# Shaping a Minibinder for the Sigma Factor NccH

A phenylalanine sits amid a helical surface of NccH, an RNA polymerase sigma factor from Alcaligenes xylosoxydans xylosoxydans. A 93-residue minibinder is modelled against this site, which mixes hydrophobic side chains with arginines.

Target sequence: MTDPSVDEALARRAAQGDQYAFGQLVQRHGRALAQAARSFGVPESDVDDIVQDTFIAAWHALDDFDSDKLFRPWLFRIGLNKMRDLRRFRQVRHFLFGAKDIEDAELTSDVPGPEREVSARLELAKIMQVLNRLDLASREIIILTSFVGMSHPEAAMALGTSAKAVESRVARARAKLTALLQSSQV

Starting binder: GPTIRERIEALEFLLFQVLGMAILGVQPYKTLIFVLDYIIDQLKALLDDPEISDDDREEAESLLEEAEDFREEVQEAYDSDDGDDGGNFRPRR

Backbone model:
């Protein structure tokens, strides 16, 4: 699941048309893509479609996959492009639909019992609220490095930049998160 | 009410959020432990539900193992930091 050499072997087989090998790549990476999409602000109703579209695009682009590069950062670059496209589209629709989706989710939570679930949700809402207030570049770097768990060189590949640039961007993004967490208190 | 599957998916995302923010080092030990204990308790309750499917059971068990492993890591870090109530979890680089 986390062994990069397995990914590249599967990707080479998939590039030769091996659909079973590609199915293994979907199983290995689909969860992380879905969770990254959610953290990026993709509405829940769009998450499965974004993941699907990412893998469809990856399948068609496998001929262009450079065997000297890591599969996971390459895949996430495709996924980020899909998420950015949706975000631009959704800016208009988010004003109309995204707020309703969030409100509906809260209104339909009817699990009995209680204050522990409410308290846990409130603690995590603080985390997600802070992430949503970051500029897009900062949010992307945080998602790739902290949530997805990419090394700085891997994130650099996914973003098309240098590992040194990633290191400085992570430091700045962490400072912004700290400031936002402090400002969100009374 | 949410189905068993929907509850598992919500707990999965909650765990993902907790892990991601923990790695950033911006959350207190006690907050991380509180949310992880909640996730663990909810997963155990789902595993005891007689209507859980085999597929959902396997997923819930995997998430539970992940949550328990990380909870132990946070607890060990908290203990090594002399139980600093105001301290934040700081993962290794």
């Amino acid at each position: 699941m986390t062994d990069p050499s397995v990914d590249e072997a599967l990707a080479r087989r998939a590039a030769q048309g091996d659909q079973y090998a590609f199915g293994q790549l979907v199983q290995r990476h689909g969860r992380a893509l879905a969770q990254a999409a959610r953290s990026f602000g993709v509405p829940e109703s769009d998450v499965d479609d974004i993941v699907q579209d990412t893998f469809i695009a990856a399948w068609h682009a496998l001929d262009d996959f450079d065997s000297d590069k890591l599969f996971r950062p390459w895949l996430f670059r495709i996924g980020l492009n899909k998420m950015r496209d949706l975000r631009r589209f959704r800016q208009v629709r988010h004003f109309l639909f995204g707020a309703k989706d969030i409100e509906d989710a809260e209104l339909t939570s009817d699990v009995p019992g209680p204050e522990r679930e409410v308290s846990a949700r409130l603690e995590l809402a603080k985390i997600m609220q802070v992430l949503n207030r970051l500029d897009l570049a900062s949010r992307e770097i945080i998602i790739l490095t902290s949530f997805v768990g990419m090394s700085h060189p891997e994130a650099a590949m996914a973003l098309g930049t240098s590992a040194k640039a990633v290191e400085s961007r992570v430091a700045r993004a962490r400072a912004k998160l700290t400031a936002l967490l402090q400002s969100s208190q009374v | 009410g949410p189905t068993i599957r929907e509850r598992i998916e919500a707990l999965e995302f909650l765990l993902f959020q907790v892990l991601g923010m923990a790695i950033l080092g911006v959350q207190p030990y006690k907050t991380l432990i509180f949310v992880l204990d909640y996730i663990i308790d909810q997963l155990k309750a789902l595993l005891d539900d007689p209507e859980i499917s085999d597929d959902d059971r396997e997923e819930a068990e995997s998430l539970l193992e992940e949550a328990e492993d990380f909870r132990e890591e946070v607890q060990e870090a908290y203990d090594s930091d002399d139980g600093d109530d105001g301290g934040n979890f700081r993962p290794r680089r």

That phenylalanine, target F147, meets F16 and M21 on the binder's first helix. The binder's second helix runs along target residues R116 to L124. Each step mutates the current lead, the best binder so far. All structures and binding effects here are a prediction model's presumably sensible guesses, not measurements.

## Step 1: D41W

Problem: Binder D41, in helix 2, forms a salt bridge with target R116. What does D41W do?

Solution: Computed binding holds level. The model cannot place this variant reliably, but the bridge seems dispensable.

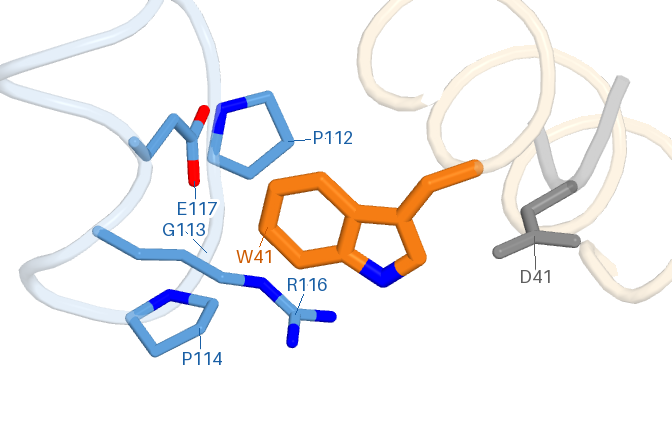
D41W near target R116 and E117, with the old side chain gray, the new one orange and target residues blue. Throughout, dashed lines are the polar contacts of just the one model drawn; the discussion ignores those that don't recur across predictions.

## Step 2: G1H

Problem: G1, at the binder's tip, has no lasting target contact. Does G1H matter?

Solution: The modelled interaction hardly changes. Histidine finds no steady partner either.

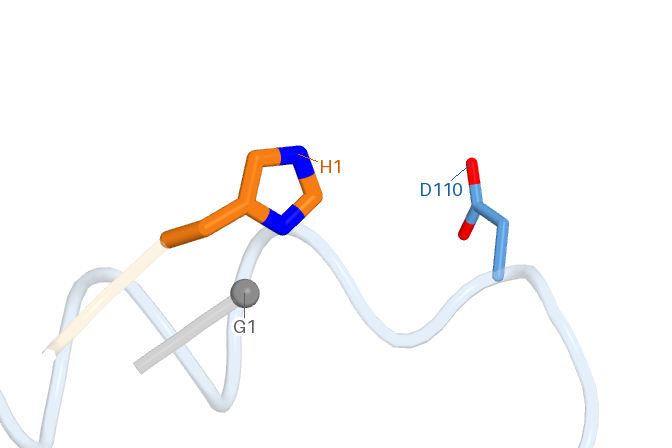
G1H with target D110.

## Step 3: G20A and F34L

Problem: Binder G20, in helix 1, grazes target S146 and F147, while F34, in helix 2, rests on target S119 and A120. What follows from G20A with F34L?

Solution: Computed binding goes down. No dependable pose emerges, and this pair alone cannot show which mutation is responsible.

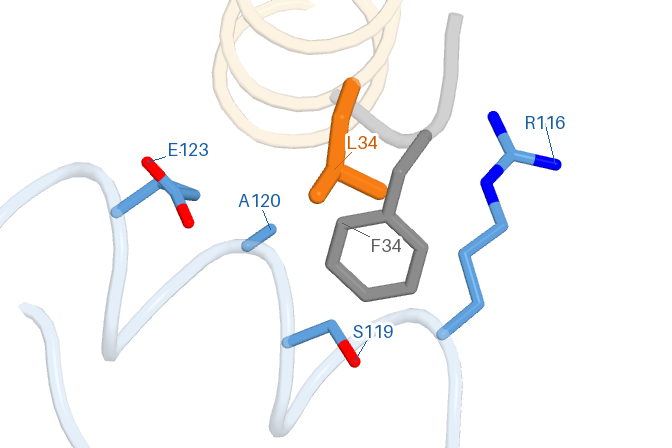
F34L with target R116, S119 and A120.

## Step 4: Y38E

Problem: Binder Y38, in helix 2, lies against target E117 and A120. How does Y38E fare?

Solution: Predicted binding stays similar. Glutamate keeps the A120 contact but approaches negatively charged E117. New helix 1 contacts with target M128 and S39 may offset the repulsion.

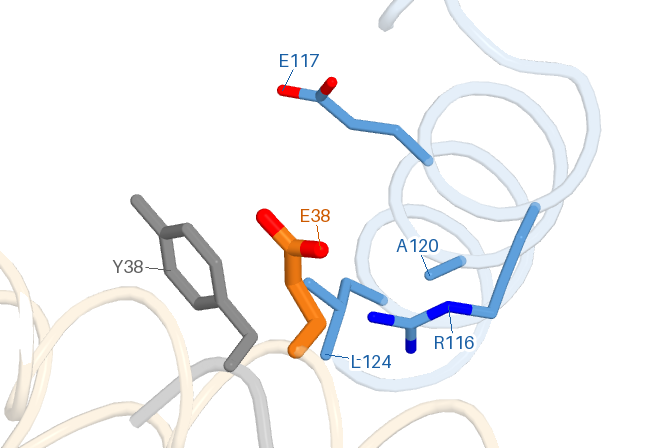
Y38E with target E117 and A120.

## Step 5: Y38N

Problem: What if Y38N replaces the same ring with a small, neutral amide?

Solution: Again computed binding is little changed, though the pose is uncertain. The ring appears nonessential.

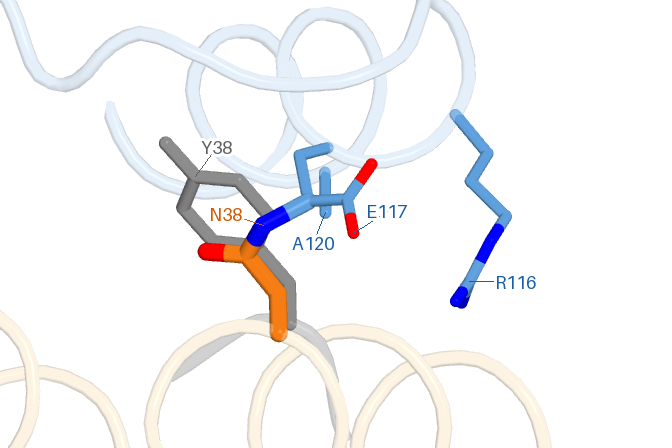
Y38N with target R116, E117 and A120.

## Step 6: I23D

Problem: Binder I23, late in helix 1, touches target S146. What happens when I23D puts a charge there?

Solution: The modelled interaction gets much stronger, making this the current lead. The binder shifts, and aspartate hydrogen-bonds to S146 and forms a salt bridge with target R174. It probably satisfies polar partners that isoleucine cannot.

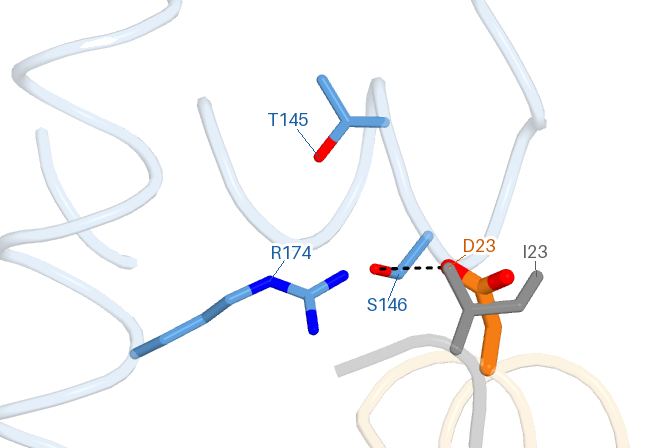
I23D with target S146 and R174.

## Step 7: E12D and Q27M

Problem: Binder E12, in helix 1, pairs with target R31, and Q27, in the connecting loop, touches target I127. What do E12D and Q27M bring?

Solution: Computed binding goes up sharply, and both are kept. The shorter acid retains the salt bridge and adds a hydrogen bond to target Q35, while methionine meets hydrophobic target L124. Either could drive the gain.

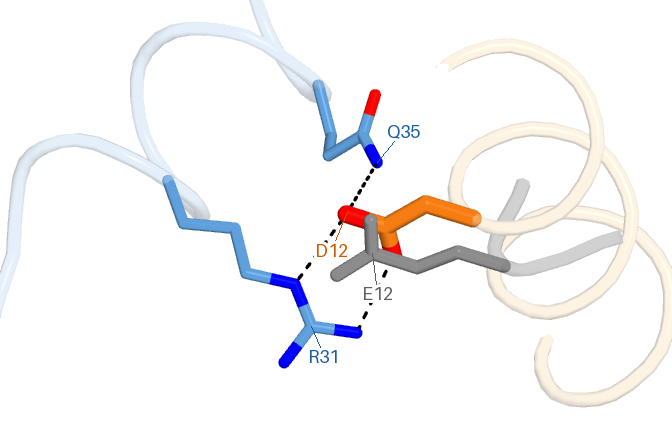
E12D with target R31 and Q35.

## Step 8: F13V and F16Q

Problem: In helix 1, binder F13 covers target Q35 and R38, and F16 covers target Q35, F147 and V148. How do F13V and F16Q compare?

Solution: The modelled interaction gets much weaker. Valine touches target R38 and L96, and glutamine keeps only Q35. Lost aromatic packing is a likely cause, though neither mutation is tested alone.

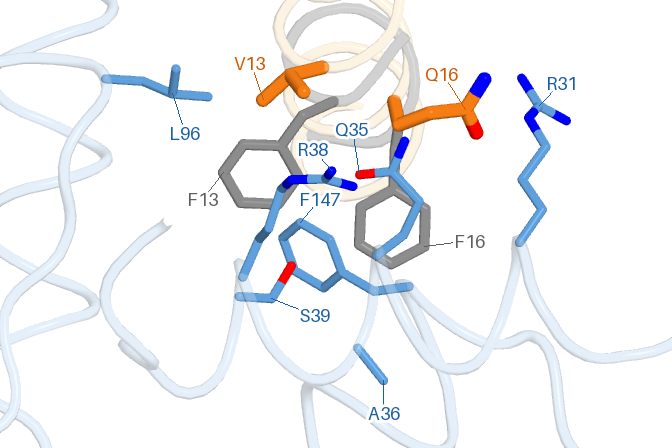
F13V and F16Q with target Q35, R38, L96 and F147.

## Step 9: A10E

Problem: Binder A10, in helix 1, lacks a steady partner. What does A10E change?

Solution: Computed binding barely moves, so the current lead stands. Glutamate pairs with target R38 in a shifted pose, but binder Q17 loses contacts, perhaps cancelling any benefit.

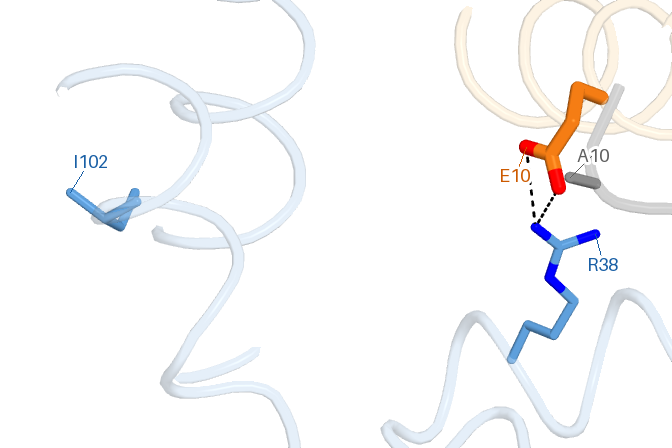
A10E with target R38 and I102.

## Step 10: F16W and F34E

Problem: Binder F16 sits on target Q35, F147 and V148, and F34 now on target E117, A120 and R121. What about F16W with F34E?

Solution: The modelled interaction is about as strong. Tryptophan retains Q35 and F147 and reaches target A36 and S39, while glutamate touches target R116. Position 16 apparently accommodates a larger ring.

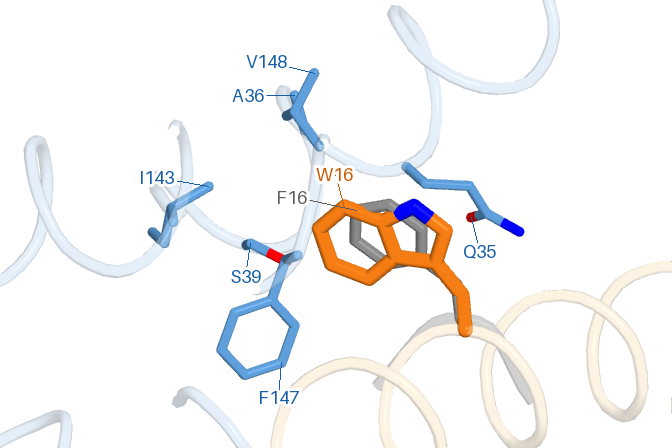
F16W with target Q35, A36, S39 and F147.

## Step 11: F16I and G20V

Problem: Binder F16 leans on target F147, and G20 skims both F147 and S146. Where do F16I and G20V take the design?

Solution: Computed binding goes down steeply. Isoleucine still reaches target Q35 and F147, valine presses on S146 and F147, and the binder shifts. Crowding at 20, losing the ring at 16, or both may be responsible.

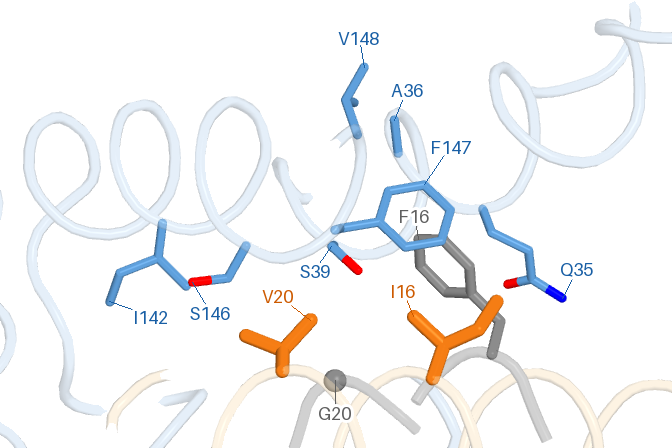
F16I and G20V with target Q35, S146 and F147.

## Step 12: A10E and F34L

Problem: Binder A10 has no regular contact, while F34 meets target E117, A120 and R121. What comes of combining A10E and F34L?

Solution: The modelled interaction gets slightly stronger, and both join the current lead. In a shifted pose, leucine lies against target R116, S119 and A120, while glutamate has no steady partner. Since A10E alone changes little, leucine's fit is the likelier contributor.

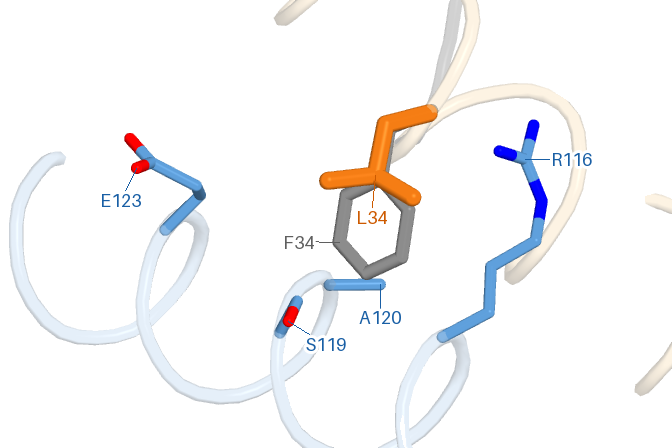
F34L with target R116, S119 and A120, the old binder overlaid on the new pose.

## Step 13: E10F and D23F

Problem: Binder E10 is unpartnered, and D23 hydrogen-bonds to target S146, now without its R174 salt bridge. What do E10F and D23F do?

Solution: Predicted binding is roughly unchanged. Binder F23 only brushes S146, but F10 settles on target I102, E106 and L107, possibly compensating for the lost bond.

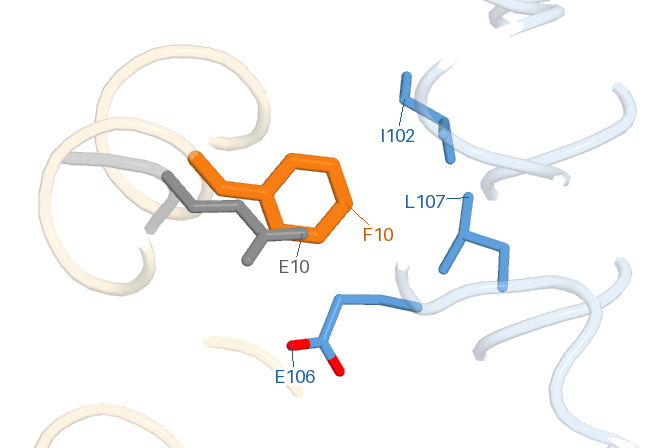
E10F with target I102, E106 and L107.

## Step 14: G20A

Problem: Binder G20 still skims target S146 and F147. What does G20A do alone?

Solution: Computed binding goes down. The added methyl contacts both residues, while binder M21 loses touch with F147. Glycine probably lets the helix sit closer, which may also explain step 3.

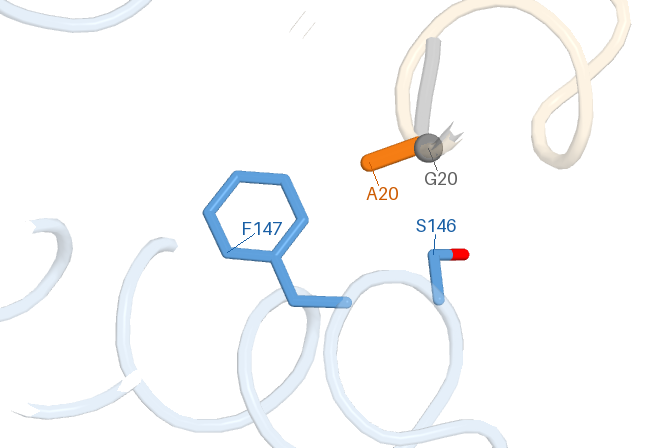
G20A with target S146 and F147.

## Step 15: E9T

Problem: Binder E9, in helix 1, makes no persistent target contact. Does E9T register?

Solution: The modelled interaction stays level. Threonine merely grazes target R38 and E44, suggesting a peripheral position.

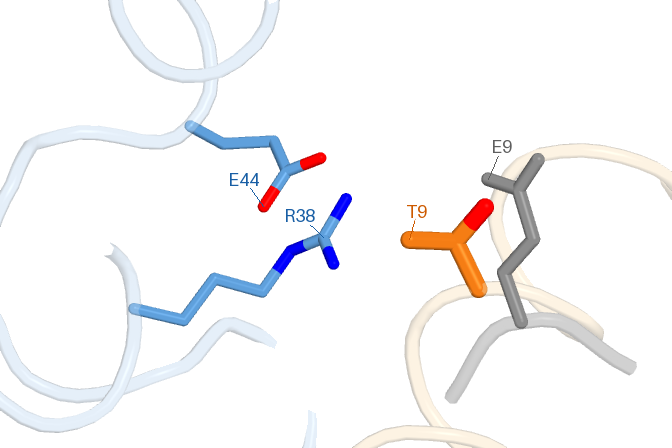
E9T with target R38 and E44.

## Step 16: Q17N and V26F

Problem: Binder Q17, in helix 1, hydrogen-bonds to target S39 and touches F147. Loop residue V26 meets target L181. How do Q17N and V26F fare?

Solution: Computed binding holds steady. Asparagine trades the bond for contacts with target M128 and L131, and phenylalanine adds target L177. Binder D23 also loses its hydrogen bond, so gains and losses may balance.

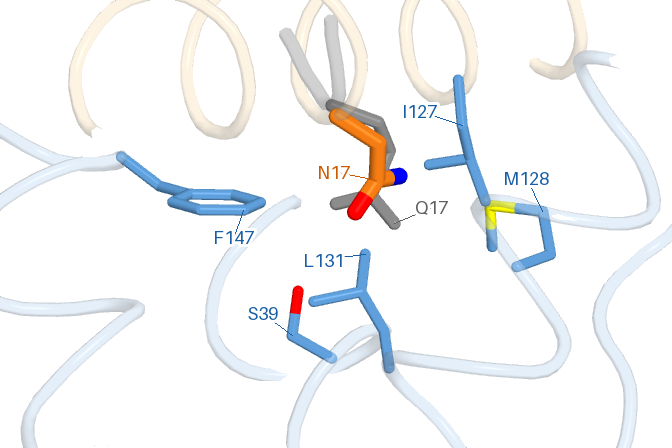
Q17N with target S39, M128, L131 and F147.

## Step 17: G20Y and L34D

Problem: Binder G20 lies beside target S146 and F147, and L34 against target R116, S119 and A120. What results from G20Y with L34D?

Solution: The modelled interaction gets far weaker, with no reliable pose. Crowding by tyrosine would fit the other position 20 variants, though aspartate may contribute.

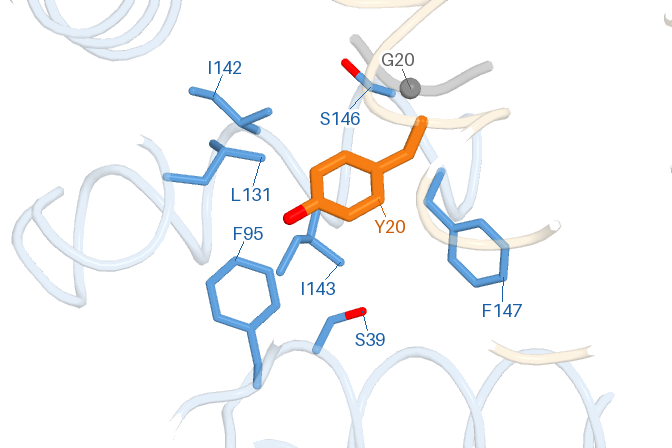
G20Y with target I142, S146 and F147.

## Step 18: V35L and D37E

Problem: In helix 2, binder V35 touches target L124, and D37 pairs with target R116. What if V35L and D37E lengthen both?

Solution: Computed binding goes down. Leucine adds target A120 and E123, while glutamate loses the salt bridge and binder D41 takes it over. The longer side chains may disturb the helix's fit, but their effects cannot be separated.

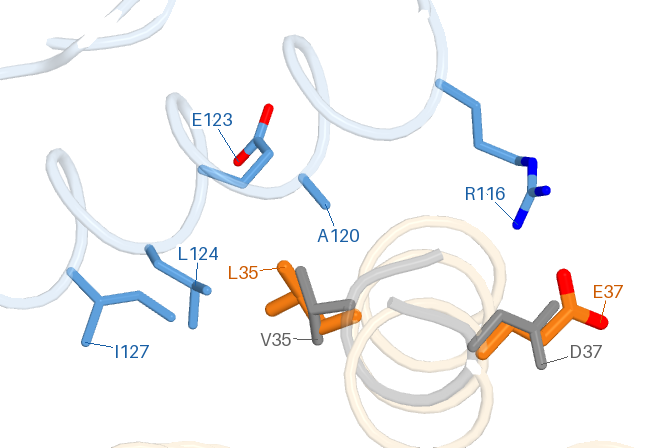
V35L and D37E with target R116, A120, E123 and L124.

## What NccH wants from a binder

The best design comes from step 12 and carries A10E, E12D, I23D, Q27M and F34L. Its interface is confidently modelled, and its predicted binding is far stronger than the starting binder's.

Final binder: GPTIRERIEELDFLLFQVLGMADLGVMPYKTLILVLDYIIDQLKALLDDPEISDDDREEAESLLEEAEDFREEVQEAYDSDDGDDGGNFRPRR

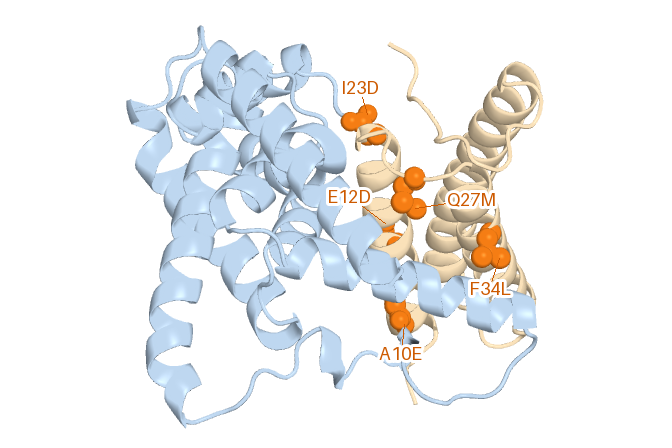
The final complex, with the target pale blue, the binder pale orange and side chains that differ from the start as orange spheres.

The predictions favor a first helix with aromatic rings at 13 and 16, covering target Q35, R38 and F147, and glycine at 20. Aspartate at 23, beside target S146 and R174, gives the clearest single-mutation gain, although other contacts may substitute for it. Aspartate at 12, facing target R31, is favored together with methionine at 27.

Hydrophobic binder residues L14, M21, L24, V26 and M27 cover the patch formed by target L124, I127, I142, L177 and L181. On helix 2, the predictions mildly prefer leucine at 34 and support keeping V35 and D37, while binder positions 1, 9, 38 and 41 tolerate the mutations tried.

The models argue against enlarging position 20, removing both aromatic rings, or lengthening 35 and 37 together.